Side-chain replacements in a nanobody against a Bacteroidales sorting domain protein

The starting design is a nanobody (VHH) modelled with all three CDR loops against its target, a secretion system C-terminal sorting domain-containing protein from a Bacteroidales bacterium. All structures and binding outcomes here are computed, and none is measured.

Target sequence, possibly a single domain: MAKLYQNSPNPFKTETKIRFEIPQLVNSARLYICNMTGTLLKSIAINQRGPGNVIINANEFNSGMYLYSLVNDGKIIDTKQMLLTE

Starting nanobody: QVKLQESGGGLVQPGGSLRLSCASSVPLSRLLRMGWYRQAPGKQRELVAGITTVGITDYADSVKGRFTISRDDAKNTVFLQMNSLTTEDTAVYYCNAAQLGASGLSHYWGQGTQVTVSS

Co-folded model of the target and the binder:
Amino acid sequence: MAKLYQNSPNPFKTETKIRFEIPQLVNSARLYICNMTGTLLKSIAINQRGPGNVIINANEFNSGMYLYSLVNDGKIIDTKQMLLTE
Amino acid sequence: QVKLQESGGGLVQPGGSLRLSCASSVPLSRLLRMGWYRQAPGKQRELVAGITTVGITDYADSVKGRFTISRDDAKNTVFLQMNSLTTEDTAVYYCNAAQLGASGLSHYWGQGTQVTVSS
Repeated sequence: MAKLYQNSPNPFKTETKIRFEIPQLVNSARLYICNMTGTLLKSIAINQRGPGNVIINANEFNSGMYLYSLVNDGKIIDTKQMLLTE
Repeated sequence: QVKLQESGGGLVQPGGSLRLSCASSVPLSRLLRMGWYRQAPGKQRELVAGITTVGITDYADSVKGRFTISRDDAKNTVFLQMNSLTTEDTAVYYCNAAQLGASGLSHYWGQGTQVTVSS
């Protein structure tokens, strides 16, 4: 069963880990990072299946709130928010 | 493909209220964000209000405190409650949906509904 976990640490100052689980049968998996107004900021292809994670570095973004979404085979599985602090 | 249908526009006097609806052909949970934009004659289309799939809202400064965006997931519909309308709110109002898919972010638009505020 596909799962998206809350990033840790949250809030974060330097980096955060986003964990997920992606079923073996999923053909295409991506993690998207967007701002609160829905602008796409980063797209990460996920080639691993089963448990996995990605690291997000604070230097890629300004302080603020962001959304991250797991998308499997073109469909949003879940969306969570994270807070980047100074 | 996401299809959006606006309704609820019309003629209203200054100080009046209208409620716009936007029905989506897909569940709202499959859309990252829905929003309302408006375009007055001779002007560029501008953001009015938006709501994300996690319920976070945002508003243009010109409508804060007067307009409220909301969503009803069971009806696949987003609403814009417009109170204390002025003639400056006269415009065509467009529903927008932002969908995240395999190829990134796509935007879908309704055909628009006219709101006219005049005495």

Numbering runs sequentially along each chain, without an antibody numbering scheme.

In CDR1, binder R30 lies against target K75, binder L32 rests on target C34 and L67, and binder R33 hydrogen-bonds to the backbone of target T37. In CDR2, binder T52 meets target L67, binder T53 and V54 meet target T79, and binder I56 covers target M36. In CDR3, binder L100 sits on target Y32, C34 and I76, and binder L105 on target L40, while the backbones of binder G101 and G104 hydrogen-bond to target Y32. Each variant is made from, and compared with, the best design so far.

1. What does replacing V with I at binder position 54 do? Result: Predicted binding is stronger. Valine touches target T79, and isoleucine also reaches target L67. The extra carbon probably extends the hydrophobic contact while keeping a branched shape. I54 is carried forward.

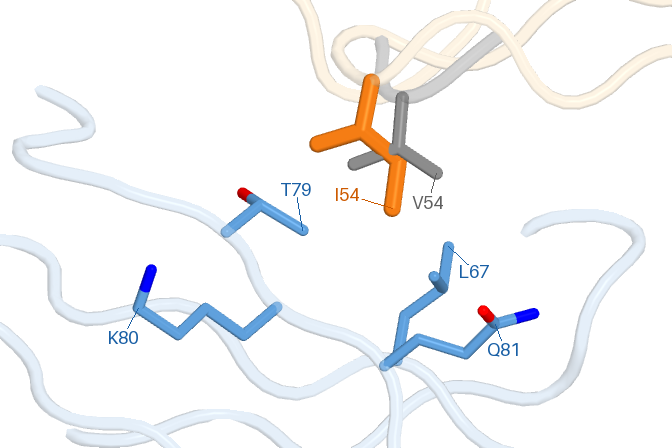
V to I at position 54 near target L67 and T79, with the old side chain gray, the new one orange and target residues blue. The close-ups each come from a single predicted structure, whose polar contacts are dashed; the text counts only contacts that most of the models share.

2. How does the binder fare with L to P at position 100 and G to E at position 101? Result: It is expected to be a much weaker binder. No reliable bound arrangement emerges to compare with the leucine's packing and the glycine's hydrogen bond to target Y32. Proline could distort CDR3, or glutamate could crowd it. Neither is kept.

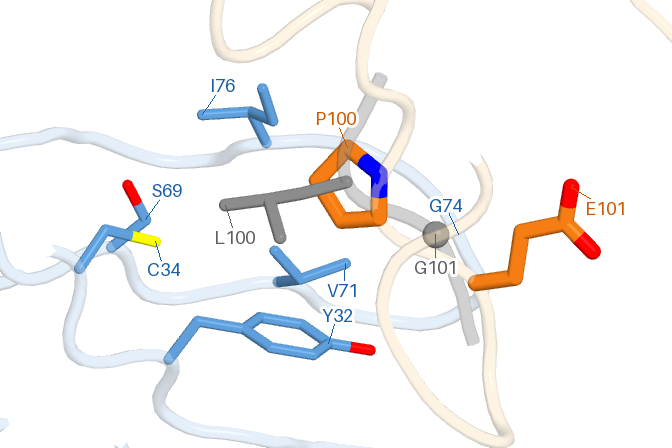
L to P at position 100 and G to E at position 101, near target Y32, C34 and I76.

3. What follows from I to P at position 54 with G to I at position 101? Result: The pair is computed to be highly unfavorable and is dropped. The original residues contact target L67, T79 and Y32, but the variant cannot be placed with confidence. Both replacements restrict the backbone, and either could be responsible.

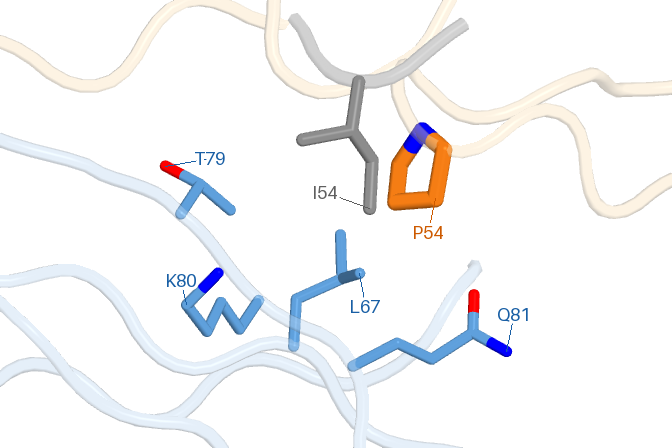
I to P at position 54, near target L67 and T79.

4. What about R to E at position 30 with H to R at position 107? Result: This variant is expected to be a stronger binder. Binder R30 only grazes target K75, a like charge, whereas E30 forms a salt bridge with it. Binder H107 has no steady partner, whereas R107 hydrogen-bonds to the backbone of target G38. Either or both may help, and both are carried forward.

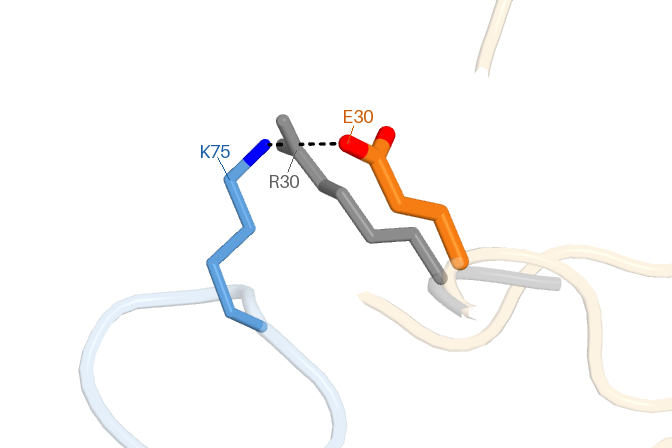
R to E at position 30, beside target K75.

5. How does G to N at position 104 affect the interface? Result: Predicted binding is weaker, so glycine stays. The backbone hydrogen bond to target Y32 survives, and binder S103 adds another. These contacts do not explain the decline, though the loop may prefer glycine's flexibility.

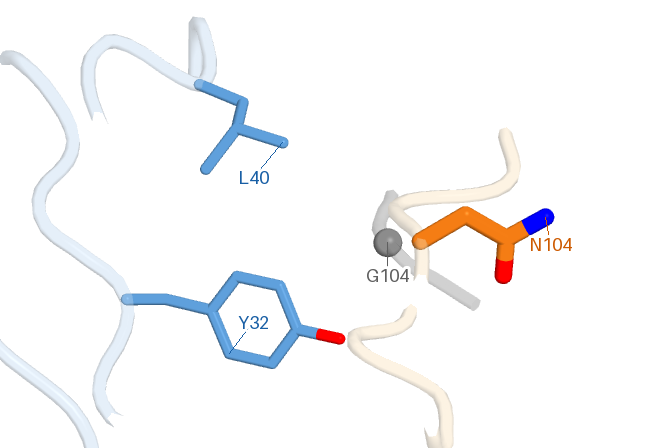
G to N at position 104, near target Y32 and L40.

6. What happens with I to M at position 54? Result: The replacement is computed to be strongly unfavorable. Methionine keeps target T79 but leaves L67 for K80 and Q81. A long, unbranched chain seems to fit this spot less well than compact isoleucine, which stays.

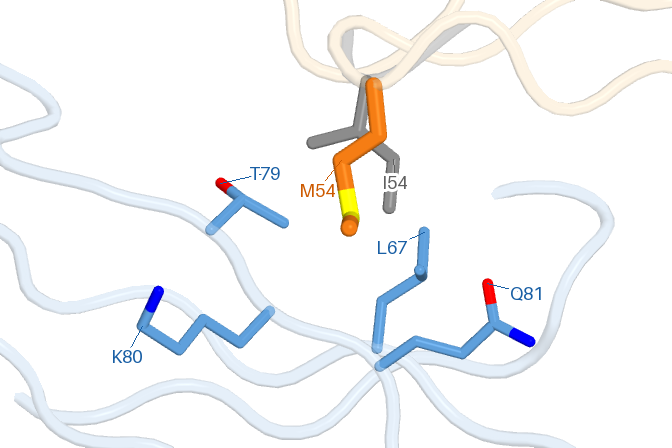
I to M at position 54, among target L67, T79, K80 and Q81.

7. What is the effect of L to R at position 105? Result: Predicted binding is far weaker. Arginine still lies on target L40 and gains a hydrogen bond to the backbone of target G38. However, binder R107 loses its bond to G38, and binder L32 leaves target L67. The two arginines may compete for one site. Leucine is retained.

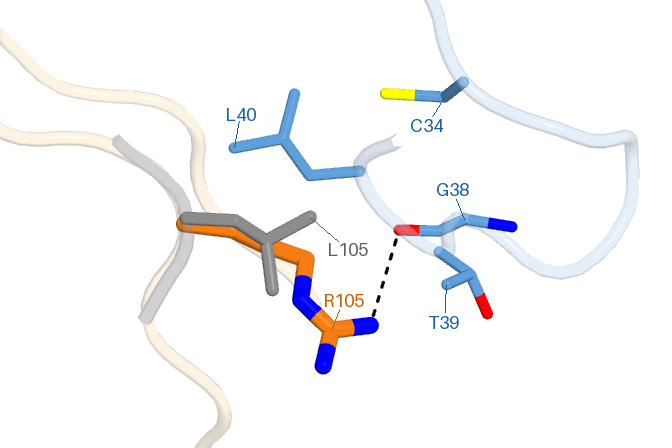
L to R at position 105, near target G38 and L40.

8. How does D to K at position 58 compare? Result: The variant is expected to be a weaker binder and is set aside. Aspartate brushes target M36, lysine brushes target T37, and binder I54 gains contact with target K80. The contacts offer no clear reason why this charge reversal costs anything.

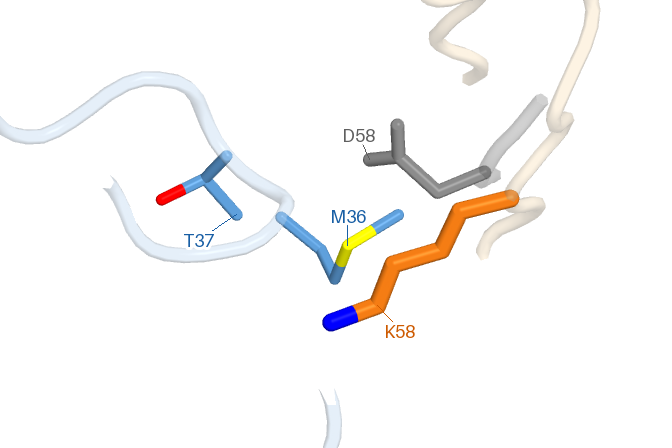
D to K at position 58, near target M36 and T37.

9. What comes of S to G at position 29 with R to P at position 107? Result: Predicted binding is much weaker, and the complex has no dependable structure. Serine only skims target I76, while arginine donates a hydrogen bond to target G38 that proline cannot supply. That loss is a plausible cause, though not an isolated one. Both replacements are discarded.

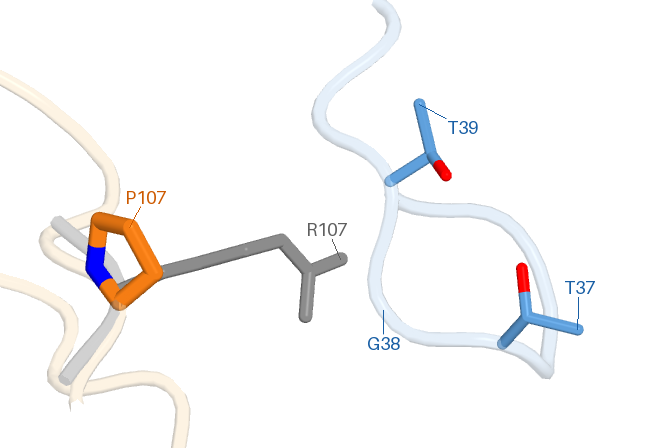
R to P at position 107, near target T37, G38 and T39.

10. What do I to Y at position 56 and L to T at position 100 do together? Result: They are computed to be very unfavorable, and neither is kept. Tyrosine holds target M36 but trades Q81 for M65. Threonine holds target Y32 but loses C34 and I76. It may be too short and polar for that patch, although tyrosine could share the blame.

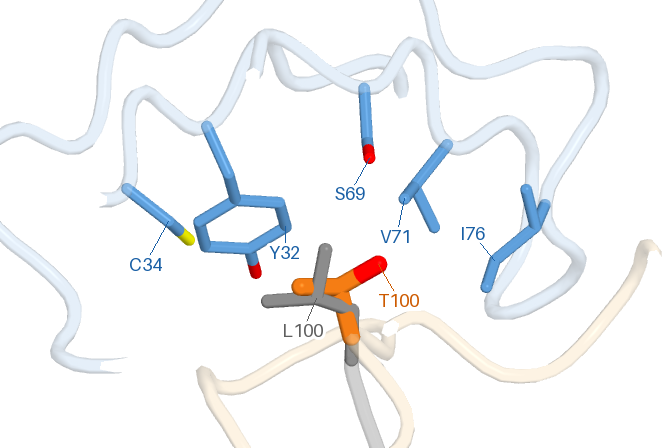
L to T at position 100, near target Y32, C34 and I76.

11. How does I to Q at position 54 turn out? Result: A far weaker binder is expected, with no trustworthy placement on the target. Isoleucine's packing on target L67 and T79 probably needs a branched, nonpolar side chain, and glutamine is long and polar. Isoleucine remains.

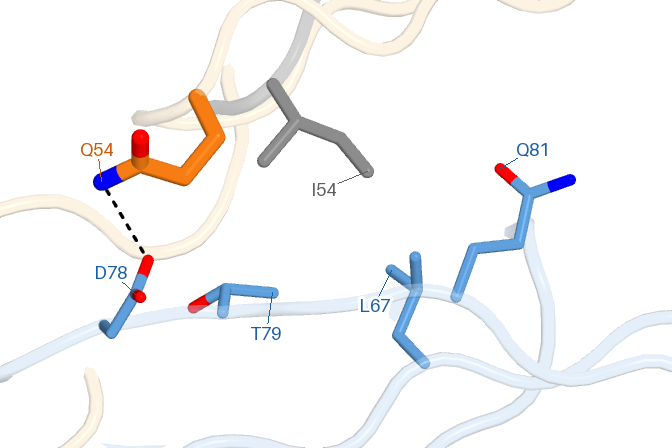
I to Q at position 54, near target L67, T79 and Q81.

12. What does L to F at position 100 bring? Result: Predicted binding is much weaker, so leucine stays. The ring keeps target Y32, C34 and I76 and adds S69 and V71. Yet binder A102 and G104 lose their backbone hydrogen bonds to target Y32, and binder L32 loses target L67. The extra bulk appears to displace its neighbors.

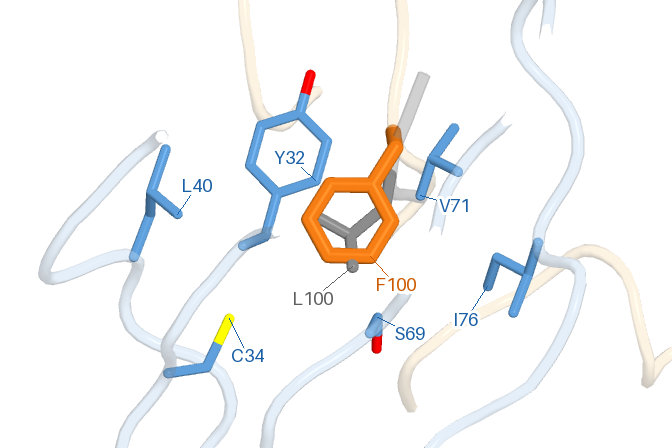
L to F at position 100, among target Y32, C34, S69, V71 and I76.

13. What changes with T to I at position 53? Result: The replacement is computed to be favorable. Threonine touches target T79, and isoleucine also reaches target I76. Exchanging a hydroxyl for a larger nonpolar group likely suits this hydrophobic neighbor. I53 is carried forward.

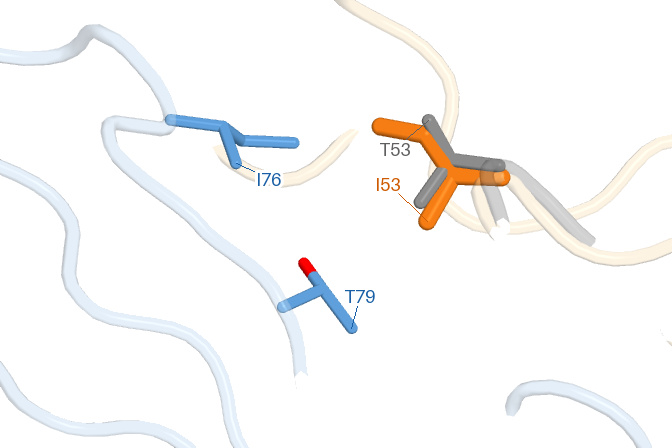
T to I at position 53, beside target I76 and T79.

14. How do A to Y at position 98 and L to F at position 100 fare? Result: The variant is expected to be a much weaker binder and is dropped. Tyrosine presses on target G38, which alanine only grazes, and phenylalanine trades target I76 for S69. Binder A102 loses its hydrogen bond to target Y32, and binder R107 loses those to target T37 and G38. Crowding by either ring is plausible.

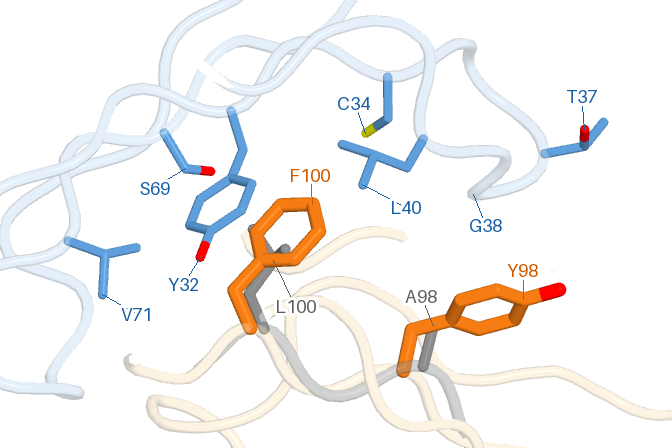
A to Y at position 98 and L to F at position 100, near target Y32, G38, S69 and V71.

15. What is the outcome of R to F at position 107? Result: Predicted binding is weaker, and arginine is retained. Phenylalanine hardly reaches target G38 and cannot replace arginine's hydrogen bonds to the backbone of target T37 and G38. Binder R33 also loses its bond to T37. This target loop seems to favor hydrogen-bond donors.

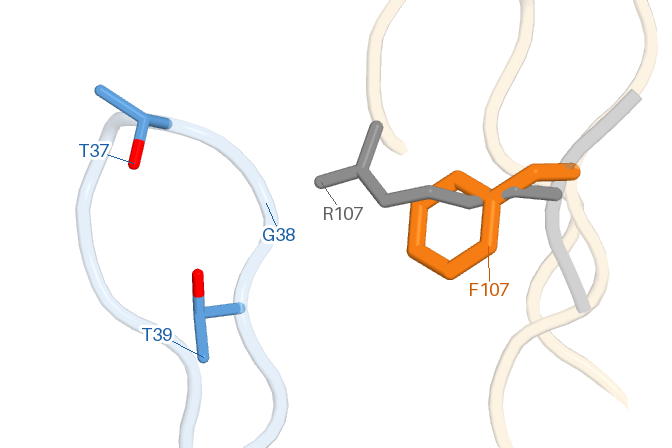
R to F at position 107, near target T37 and G38.

16. What does L to W at position 32 do? Result: It is computed to be highly unfavorable. Tryptophan keeps target C34 and L67, touches G38 and hydrogen-bonds to S69. Meanwhile binder L105 leaves target L40, and binder R107 loses its bond to target T37. The large ring probably pushes CDR3 out of place, and leucine stays.

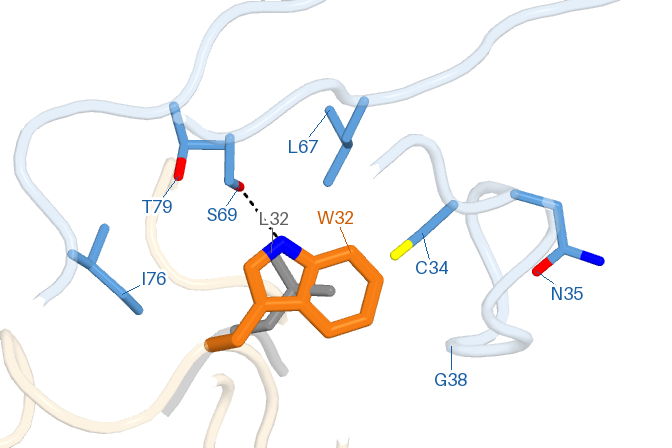
L to W at position 32, among target C34, G38, L67 and S69.

17. What about A to S at position 98 with L to F at position 100? Result: A weaker binder is expected, and neither replacement is kept. Serine gives up alanine's faint touch on target G38. Phenylalanine adds target C34 and S69, but binder G101 and A102 lose their hydrogen bonds to target Y32, and binder L32 leaves target L67. This resembles the disruption with phenylalanine alone, though serine's share is unknown.

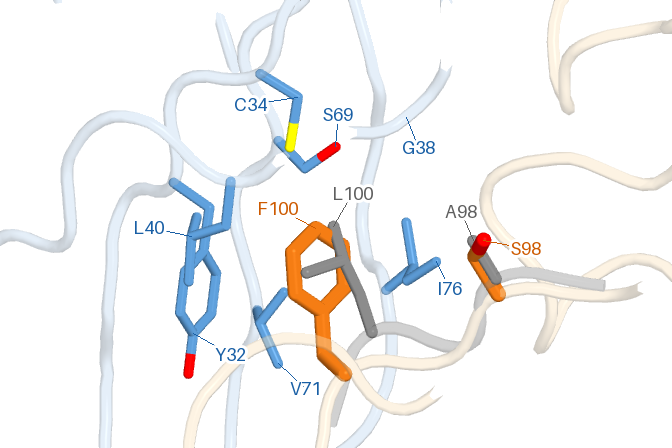
A to S at position 98 and L to F at position 100, near target Y32, C34, G38 and S69.

The best design overall is variant 13, which carries E30, I53, I54 and R107. Its predicted binding is far stronger than the starting design's, and its interface is modelled with confidence.

Final nanobody: QVKLQESGGGLVQPGGSLRLSCASSVPLSELLRMGWYRQAPGKQRELVAGITIIGITDYADSVKGRFTISRDDAKNTVFLQMNSLTTEDTAVYYCNAAQLGASGLSRYWGQGTQVTVSS

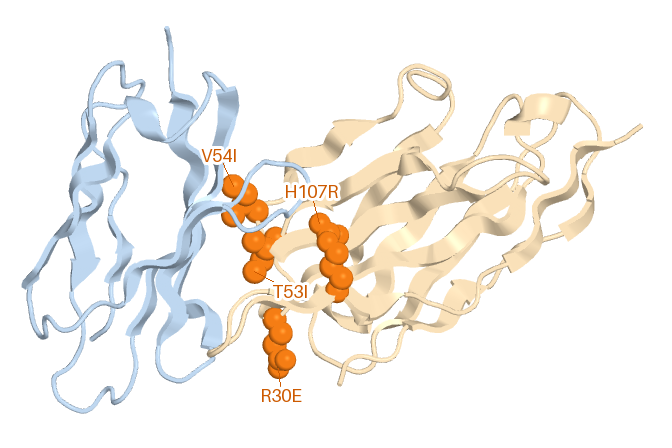
The final complex, with the target pale blue, the binder pale orange and the side chains that differ from the start as orange spheres.

Against this target, the predictions favor medium-sized, branched hydrophobic side chains on the exposed strands. Binder L32 covers target C34 and L67, binder I53 and I54 span target I76, T79 and L67, and binder L100 sits on target Y32, V71 and I76. Binder T52, I56 and L105 extend the packing over target L67, M36, Q81 and L40.

The favored polar contacts involve backbone atoms. Binder G101, A102 and G104 use theirs to hydrogen-bond to target Y32, while binder R33 and R107 bond to the backbone of the target's T37–G38 loop. Binder E30 arrives together with R107, and its salt bridge is not among the final interface contacts, so its own value is uncertain.

The predictions disfavor large rings at binder positions 32, 100 and 107, methionine or glutamine at 54, asparagine at 104, arginine at 105 and lysine at 58. Every proline variant also fares poorly, though always alongside another replacement. Added contacts appear worthwhile when they leave the surrounding packing and hydrogen bonds intact.